# Substitutions in an antibody Fv against a CPCC family protein

A tryptophan on a helix stands out in this site, among loops bearing glutamates and cysteines. The target is a CPCC family cysteine-rich protein from Bacillota, possibly a single domain of it. Every structure and outcome here is a computer prediction, with no laboratory measurement behind it.

Target: MTKLRDRTLFTTQQKPIKCPVCGEEYVDKYSICSICNWENDPVQLWKPDTRGGANHMSLSEAREAWKKGEPIT

Starting antibody: VH: QVQLVESGPALVKPTQTLTLTCSFSGFSLSNIFIRVSWIRQPPGKALEWLALINYNDRKSYSSSLKTRLTISKDTSKSQVVLTMTNMDPVDTATYYCARLSISVDGGGVRFDLWGRGTLVTVSS VL: QPVLTQPPSASGTPGQRVTISCSGSSSNILYSDVSWYQQVPGTAPKLLIYGNSNRASGVPDRFSGSKSATSASLAISGLQSEDEADYYCAARDEINKGAWVFGGGTKLTVL

Co-folded model of the target and the binder:
């Protein structure tokens, strides 16, 4: 929640979605999930193999790390 | 043996600081699917959630009590500590330490293990 | 007032079905799964239901849970005398992320 609102295409999400990594907590755009620590970056959501967005890991990598019980970074 | 045990019981005077230690066994706070939480219950009254701490030291607090609460952990000792400042007679309650467990498959988050509770009495 | 509203009491006779409601809002139940806890007087709470409808290990199948929008319900069928206890719902707080809220509790009496 500390970052940019300048990516207009990615700001069209109007409702919270279930965290795409853990599926437990609903998250707004750019919010950090309190359960698994994933930041809901619309770019990484749209392109799940993209590294280096709001999260160091891609969404695909974060999903695998979660299954293995490894931290999300 | 999987369990949590609260320190105490305790008798404190108004304005004093309460410190409670939760000692647990059979699981680790290095497990990203595990959190430890404090929940209290005044005699004859409802459960009230207080605080929670997770593996990466992220903390959450009751909004009404957050200026009085501090939670910390020592993973190597399997301990979680709650500090509550400026105690008042209305804070008299049984204080519980509880484990919060998280499903890997999104199936739910829940307090699946509770300590027996410890009575904290605040009187002048 | 508790953030999650439960009736203060409920009652039934052995063999009957009893339901206990838990009323919340968009600040909690709408965006959070609900869990339910049983507390026999003098003991610590025990998990019954999590994820709205999943029974915890060892909980009889006569306990069931459901959720619709901002409300949740615990149902106990085939009521037994040992079901006499206090029952609490819980959900995550959507406003204070990472925080939890409990219902005010329901004292169930088995007549």
């Amino acid at each position: 929640m500390t970052k940019l609102r300048d990516r207009t295409l990615f700001t069209t999400q109007q409702k919270p979605i279930k965290c795409p990594v853990c599926g437990e907590e609903y998250v707004d755009k750019y919010s950090i999930c309190s359960i698994c620590n994933w930041e809901n970056d619309p770019v990484q959501l749209w392109k799940p193999d993209t590294r280096g967005g709001a999260n160091h890991m891609s969404l695909s990598e974060a999903r695998e790390a979660w299954k293995k019980g490894e931290p999300i970074t | 043996q999987v369990q949590l045990v609260e320190s105490g019981p305790a008798l404190v005077k108004p304005t004093q600081t309460l410190t409670l230690t939760c000692s647990f066994s059979g699981f680790s706070l290095s497990n990203i699917f595990i959190r430890v939480s404090w929940i209290r219950q005044p005699p004859g009254k409802a459960l009230e959630w207080l605080a929670l701490i997770n593996y990466n030291d992220r903390k959450s607090y009751s909004s009404s009590l957050k200026t009085r609460l501090t939670i910390s952990k020592d993973t190597s000792k399997s301990q979680v500590v709650l500090t509550m400042t400026n105690m008042d007679p209305v804070d008299t309650a049984t204080y519980y330490c509880a484990r919060l467990s998280i499903s890997v498959d999104g199936g739910g988050v829940r307090f699946d293990l509770w300590g027996r509770g410890t009575l904290v009495t605040v009187s002048s | 007032q508790p953030v999650l509203t439960q009736p203060p009491s409920a009652s039934g006779t052995p063999g009957q079905r009893v339901t206990i409601s838990c009323s919340g809002s968009s600040s909690n139940i709408l965006y959070s799964d609900v869990s339910w806890y049983q507390q026999v007087p003098g003991t610590a709470p025990k998990l019954l239901i999590y994820g709205n409808s999943n029974r915890a290990s060892g909980v009889p199948d006569r306990f069931s849970g459901s959720k619709s929008a901002t409300s949740a319900s615990l149902a106990i069928s085939g009521l037994q005398s040992e079901d006499e206890a206090d029952y609490y719902c819980a959900a995550r707080d959507e406003i204070n992320k990472g925080a939890w809220v409990f219902g005010g509790g329901t004292k169930l009496t088995v007549l």

Numbering runs sequentially along each chain. Antibody residues are marked heavy-chain or light-chain, and all others belong to the target. Each step is compared with the working design, the best so far.

1. Problem: How does predicted affinity change with light-chain R92K, in CDR-L3? Solution: It rises, and this becomes the working design. Lysine keeps arginine's hydrogen bond to the E24 backbone and adds packing against E25, although heavy-chain R58 leaves S34. The extra contact with this acidic loop may explain the gain.

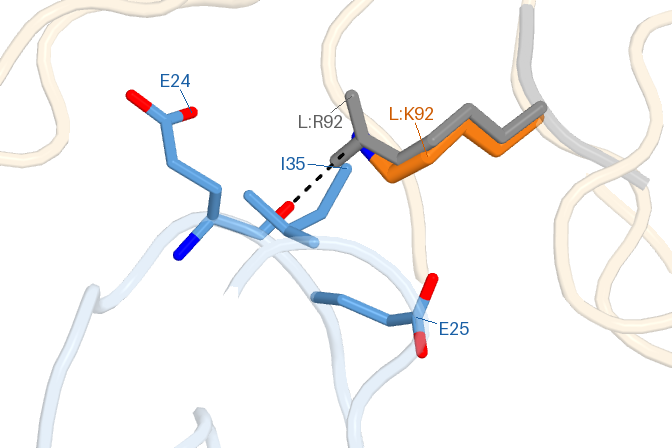
Light-chain R92K near E24, E25 and I35, with the old side chain gray, the new one orange and target residues blue. Here and below, any dashes link polar atoms that lie close in one sampled model; the text counts only contacts that most of the models share.

2. Problem: How does heavy-chain Y55L with light-chain K92R/E94P fare in the prediction? Solution: Better, and all three carry forward. In CDR-H2, leucine packs against C36, whereas tyrosine lay on P71. The restored arginine keeps the E24 backbone bond but loses E25. Proline makes no lasting contact, but removes a glutamate close to D28, plausibly easing repulsion. Heavy-chain N54 gains a bond to the S34 backbone, while heavy-chain I32 and G107 lose E70 and E24, respectively. No single substitution can take the credit.

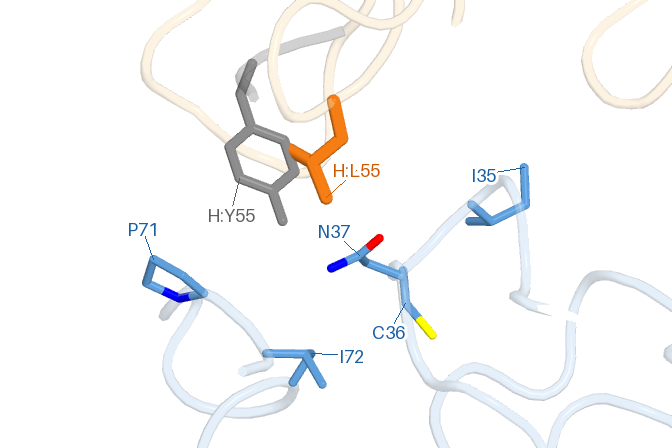
Heavy-chain Y55L near I35, C36, N37, P71 and I72.

3. Problem: Does heavy-chain S103G, in CDR-H3, undermine the working design's predicted binding? Solution: Yes. Serine's backbone bonds to E24, whereas glycine only grazes E24 and W66. Heavy-chain G106 and G107 gain bonds to C22 and E24, but heavy-chain V104 stops packing on W66. Serine may help set the loop's shape.

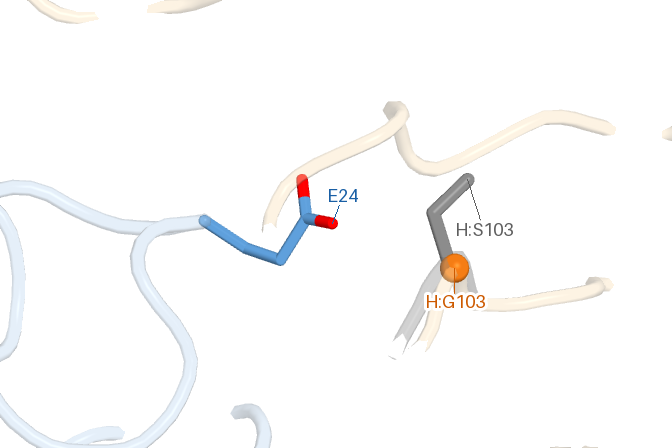
Heavy-chain S103G near E24.

4. Problem: Does light-chain Y31L, in CDR-L1, disrupt the modelled association? Solution: Yes, severely. Tyrosine packs against P16 and Y26, while the leucine variant cannot be placed on the target with confidence. A branched aliphatic group apparently cannot replace the flat, hydroxyl-bearing ring.

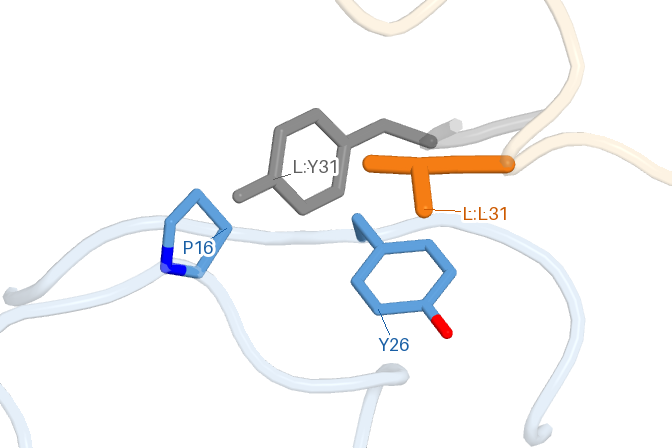
Light-chain Y31L near P16 and Y26.

5. Problem: What do heavy-chain V104G/V109G and light-chain D33S do to predicted affinity? Solution: It falls. The CDR-H3 valines pack on W66 and E24, respectively, and the glycines lose that packing, though heavy-chain G104 bonds to both through its backbone. Serine removes a negative charge near E24, but heavy-chain D105 now brings another close. Heavy-chain N54, L55 and I102 also lose contacts. Lost packing is a plausible cause, though the substitutions cannot be separated.

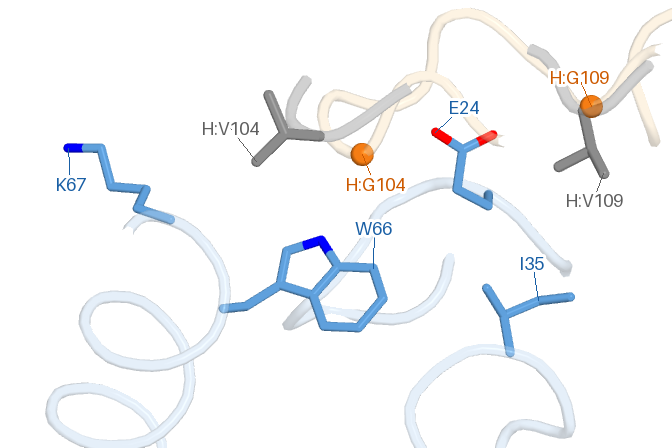
Heavy-chain V104G/V109G near E24, I35, W66 and K67.

6. Problem: How is heavy-chain F33R/N54G/V104E predicted to compare with the working design? Solution: It fares worse. In CDR-H1, phenylalanine packs on W66 and G69; arginine keeps W66, loses G69 and bonds to the W66 and K67 backbones. Glycine gives up the S34 bond, and glutamate keeps valine's backbone bond to W66 without its packing. Charged groups may suit the tryptophan's surroundings poorly, but any of the three could be responsible.

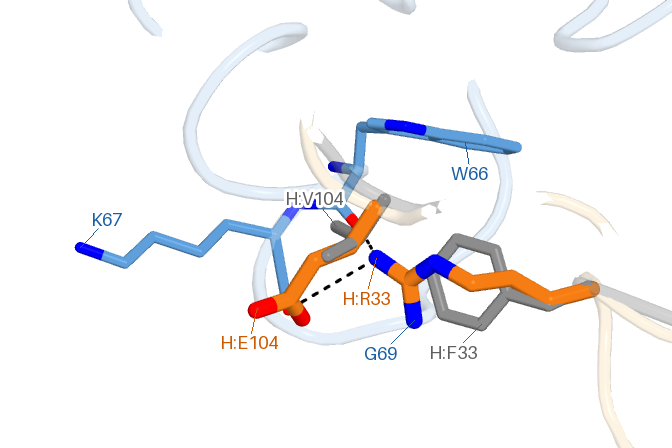
Heavy-chain F33R/V104E near W66, K67 and G69.

7. Problem: Does heavy-chain G108K, in CDR-H3, erode the predicted binding? Solution: Yes. Glycine's backbone bonds to E24, while lysine hardly reaches it despite their opposite charges. Heavy-chain S103 also loses its E24 bond, although heavy-chain G107 gains one and heavy-chain R58 bonds to C33. The loop may need a shape here that glycine adopts most easily.

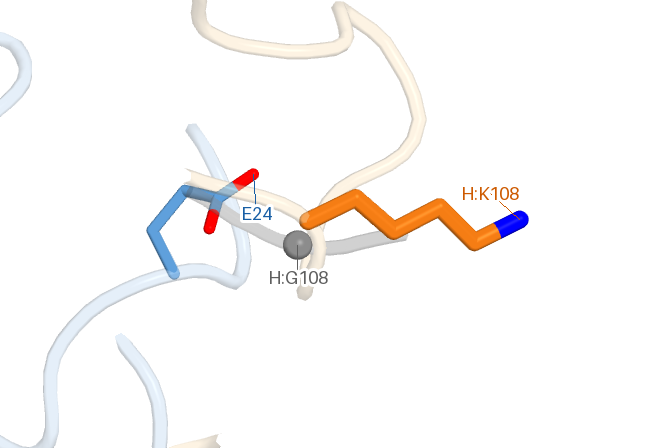
Heavy-chain G108K near E24.

8. Problem: Does heavy-chain F33Y/N56S with light-chain L30F disturb the computed association? Solution: Yes, it weakens. Tyrosine keeps phenylalanine's packing on W66 and G69 and adds bonds to their backbones. The other two substitutions lose faint contacts with N37 and Y26, respectively. Heavy-chain R35 takes over the S34 bond from heavy-chain N54, and heavy-chain L55 leaves C36. The loosening of CDR-H2 may outweigh the new bonds, but no one substitution can be blamed.

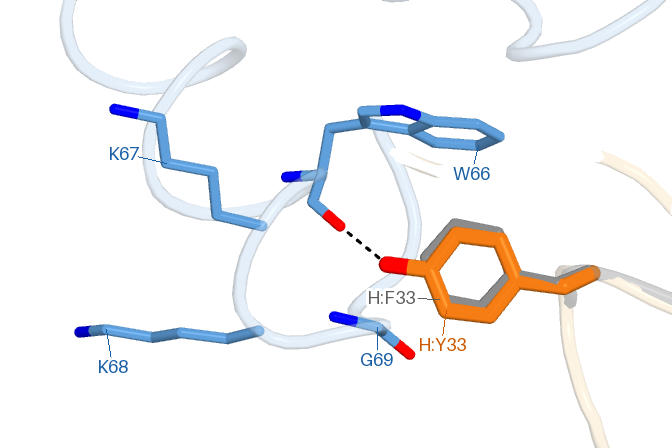
Heavy-chain F33Y near W66, K67, K68 and G69.

9. Problem: What change in predicted affinity follows heavy-chain D105G, in CDR-H3? Solution: It rises, and the substitution joins the working design. Aspartate only brushes C22 and glycine makes no lasting contact, so the effect is probably indirect, through less negative charge or a freer loop. Heavy-chain I32, V104 and G107 gain contacts with E70, K67 and E24, respectively. Meanwhile, heavy-chain I102 and S103 lose their hold on E24, and heavy-chain V104 loses its backbone bond to W66.

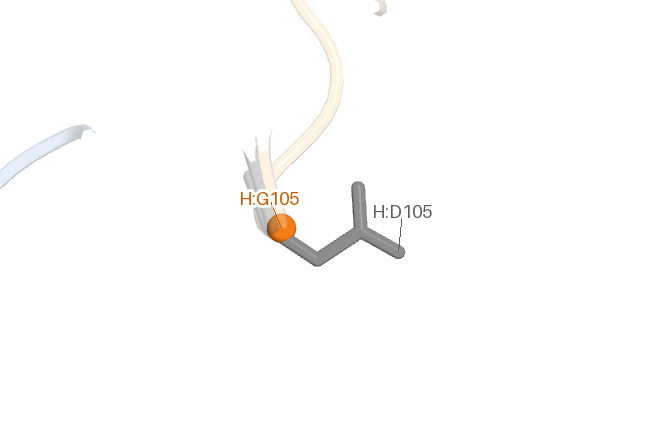
Heavy-chain D105G, with no target residue close enough to be drawn.

10. Problem: How does heavy-chain S103Y fare in the model? Solution: Worse. Serine and tyrosine both merely skim E24, and heavy-chain I32 loses E70. These contacts explain little, but with glycine also disfavored, serine may suit the loop itself.

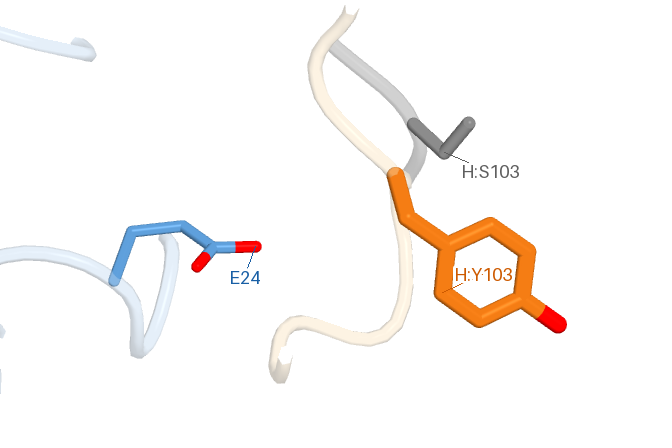
Heavy-chain S103Y near E24.

11. Problem: Does heavy-chain G108D undermine the predicted interface? Solution: Yes, greatly. Glycine bonds to E24 through its backbone, while aspartate yields no reliable bound structure. As with lysine, a side chain may distort the loop, and this one could also repel E24.

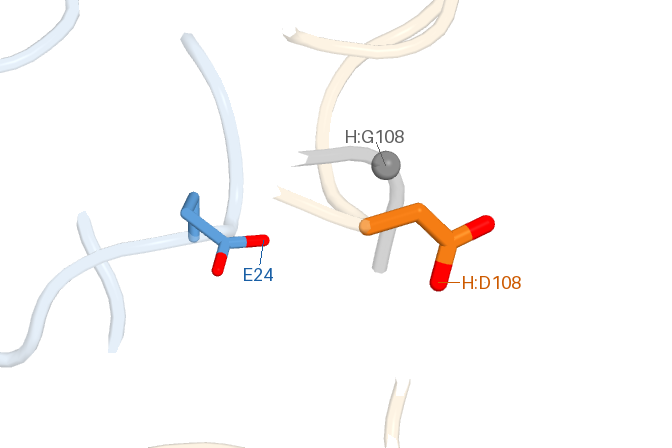
Heavy-chain G108D near E24.

12. Problem: Does light-chain Y31F disrupt the predicted association? Solution: Yes, sharply. Tyrosine rests against Y26, but with phenylalanine the model settles on no convincing arrangement. Only the hydroxyl is missing, which suggests that it matters, although the contacts do not show why.

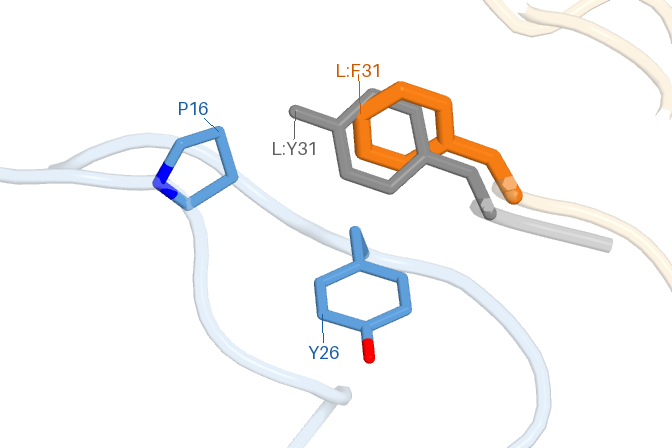
Light-chain Y31F near P16 and Y26.

13. Problem: How does predicted affinity respond to heavy-chain L55I? Solution: It holds about steady, and the working design keeps leucine. Both side chains pack on C36, and heavy-chain R58 gains packing against the target's I32. This spot seems to accept either shape of medium-sized hydrophobic group.

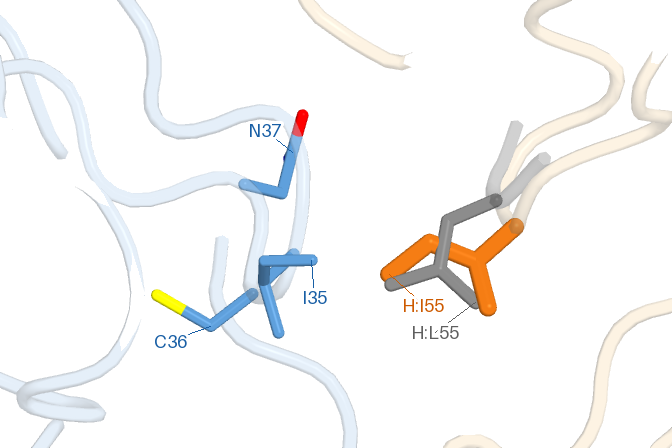
Heavy-chain L55I near I35, C36 and N37.

14. Problem: How does heavy-chain R35Q, in CDR-H1, compare in the prediction? Solution: It fares worse. Arginine bonds to the I35 backbone, whereas the shorter, neutral glutamine only grazes S34 and I35, probably lacking the reach. Heavy-chain N54 and L55 lose S34 and C36, while heavy-chain R58 and V109 gain packing on S34 and I35.

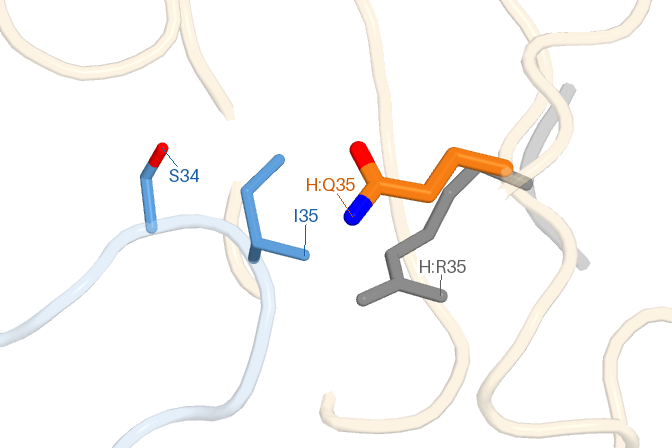
Heavy-chain R35Q near S34 and I35.

15. Problem: Does light-chain Y31V undercut the working design's predicted binding? Solution: Yes, badly. In place of tyrosine's packing on Y26, valine gives no trustworthy complex. Together with leucine and phenylalanine, this suggests that hydrophobicity alone is not enough.

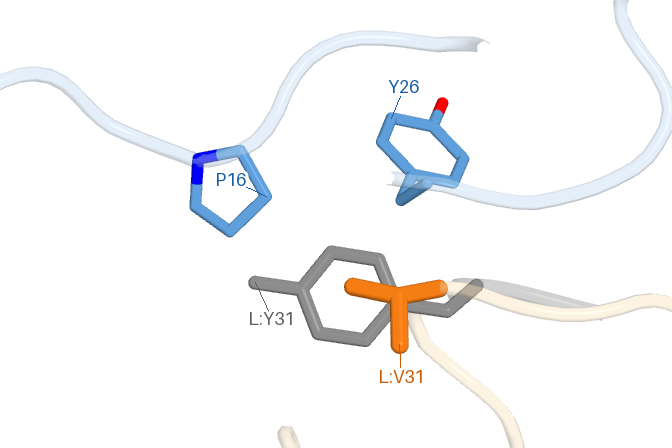
Light-chain Y31V near P16 and Y26.

16. Problem: Does heavy-chain R58E, in CDR-H2, disrupt the modelled association? Solution: Yes, strongly. Arginine lightly touches the target's I32, C33 and N37, and glutamate only N37. Heavy-chain N54 and L55 lose S34 and C36, while heavy-chain R35 gains contacts with S34 and I35. Reversing the charge may unsettle the whole of CDR-H2, which would explain why so light a contact matters.

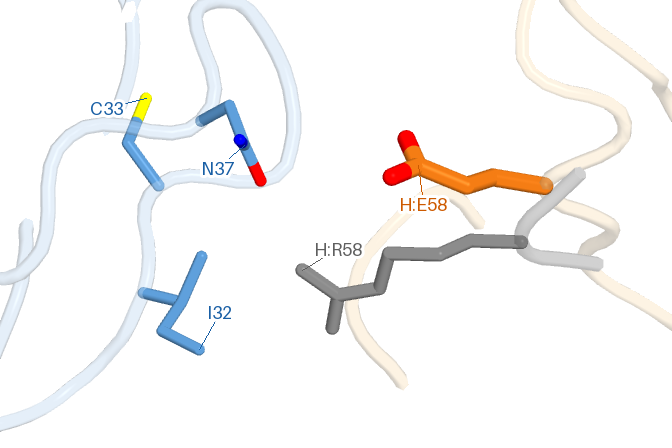
Heavy-chain R58E near the target's I32, C33 and N37.

17. Problem: What happens to predicted affinity with light-chain G98H, in CDR-L3? Solution: It falls. Glycine just brushes E25 and S34, while histidine packs on S34, and salt bridges appear from light-chain D33 to K18 and from light-chain R92 to E25. These gains do not explain the decline; loop strain is one possibility.

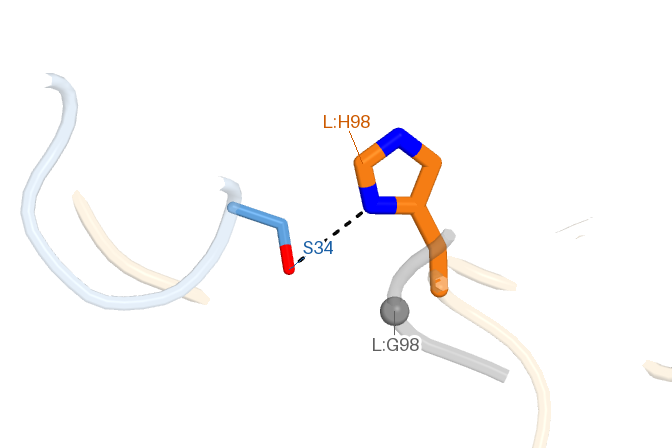
Light-chain G98H near S34.

The best design overall comes from step 9 and carries heavy-chain Y55L/D105G and light-chain E94P. It is predicted to bind far better than the start, with a confidently modelled interface.

Final antibody: VH: QVQLVESGPALVKPTQTLTLTCSFSGFSLSNIFIRVSWIRQPPGKALEWLALINLNDRKSYSSSLKTRLTISKDTSKSQVVLTMTNMDPVDTATYYCARLSISVGGGGVRFDLWGRGTLVTVSS VL: QPVLTQPPSASGTPGQRVTISCSGSSSNILYSDVSWYQQVPGTAPKLLIYGNSNRASGVPDRFSGSKSATSASLAISGLQSEDEADYYCAARDPINKGAWVFGGGTKLTVL

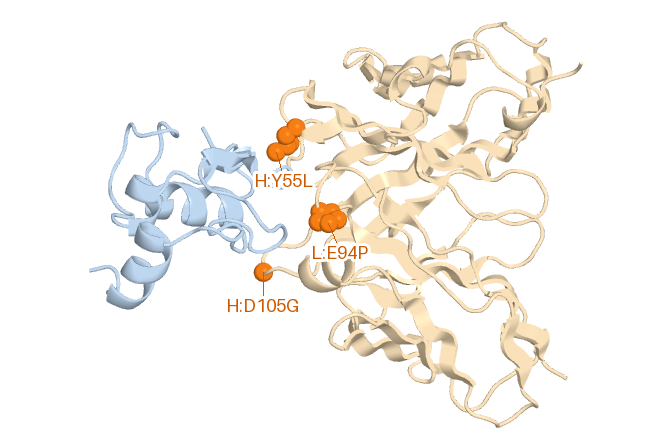
The whole final complex, with the target pale blue, the antibody pale orange and side chains that differ from the start as orange spheres.

Around W66, the predictions favor hydrophobic cover from heavy-chain I32, F33, I102 and V104, although these are never varied alone. At E24, they favor backbone bonds from heavy-chain G107 and G108, packing from heavy-chain V109, and a positive side chain at light-chain 92, where the final arginine forms a salt bridge. Against Y26, they favor tyrosine specifically at light-chain 31.

Along the target's I32 to N37 stretch, the preferred set is arginine at heavy-chain 35 and 58, leucine or isoleucine at heavy-chain 55, and hydrogen-bonding asparagines at heavy-chain 54 and 56. Serine at heavy-chain 103 and glycine at heavy-chain 105 and light-chain 98 are favored despite little direct contact.

The predictions argue most strongly against replacing light-chain Y31 or placing an acid at heavy-chain 58 or 108. They also caution against trading an established contact for extra hydrogen bonds or salt bridges, which repeatedly appear in variants with weaker predicted binding.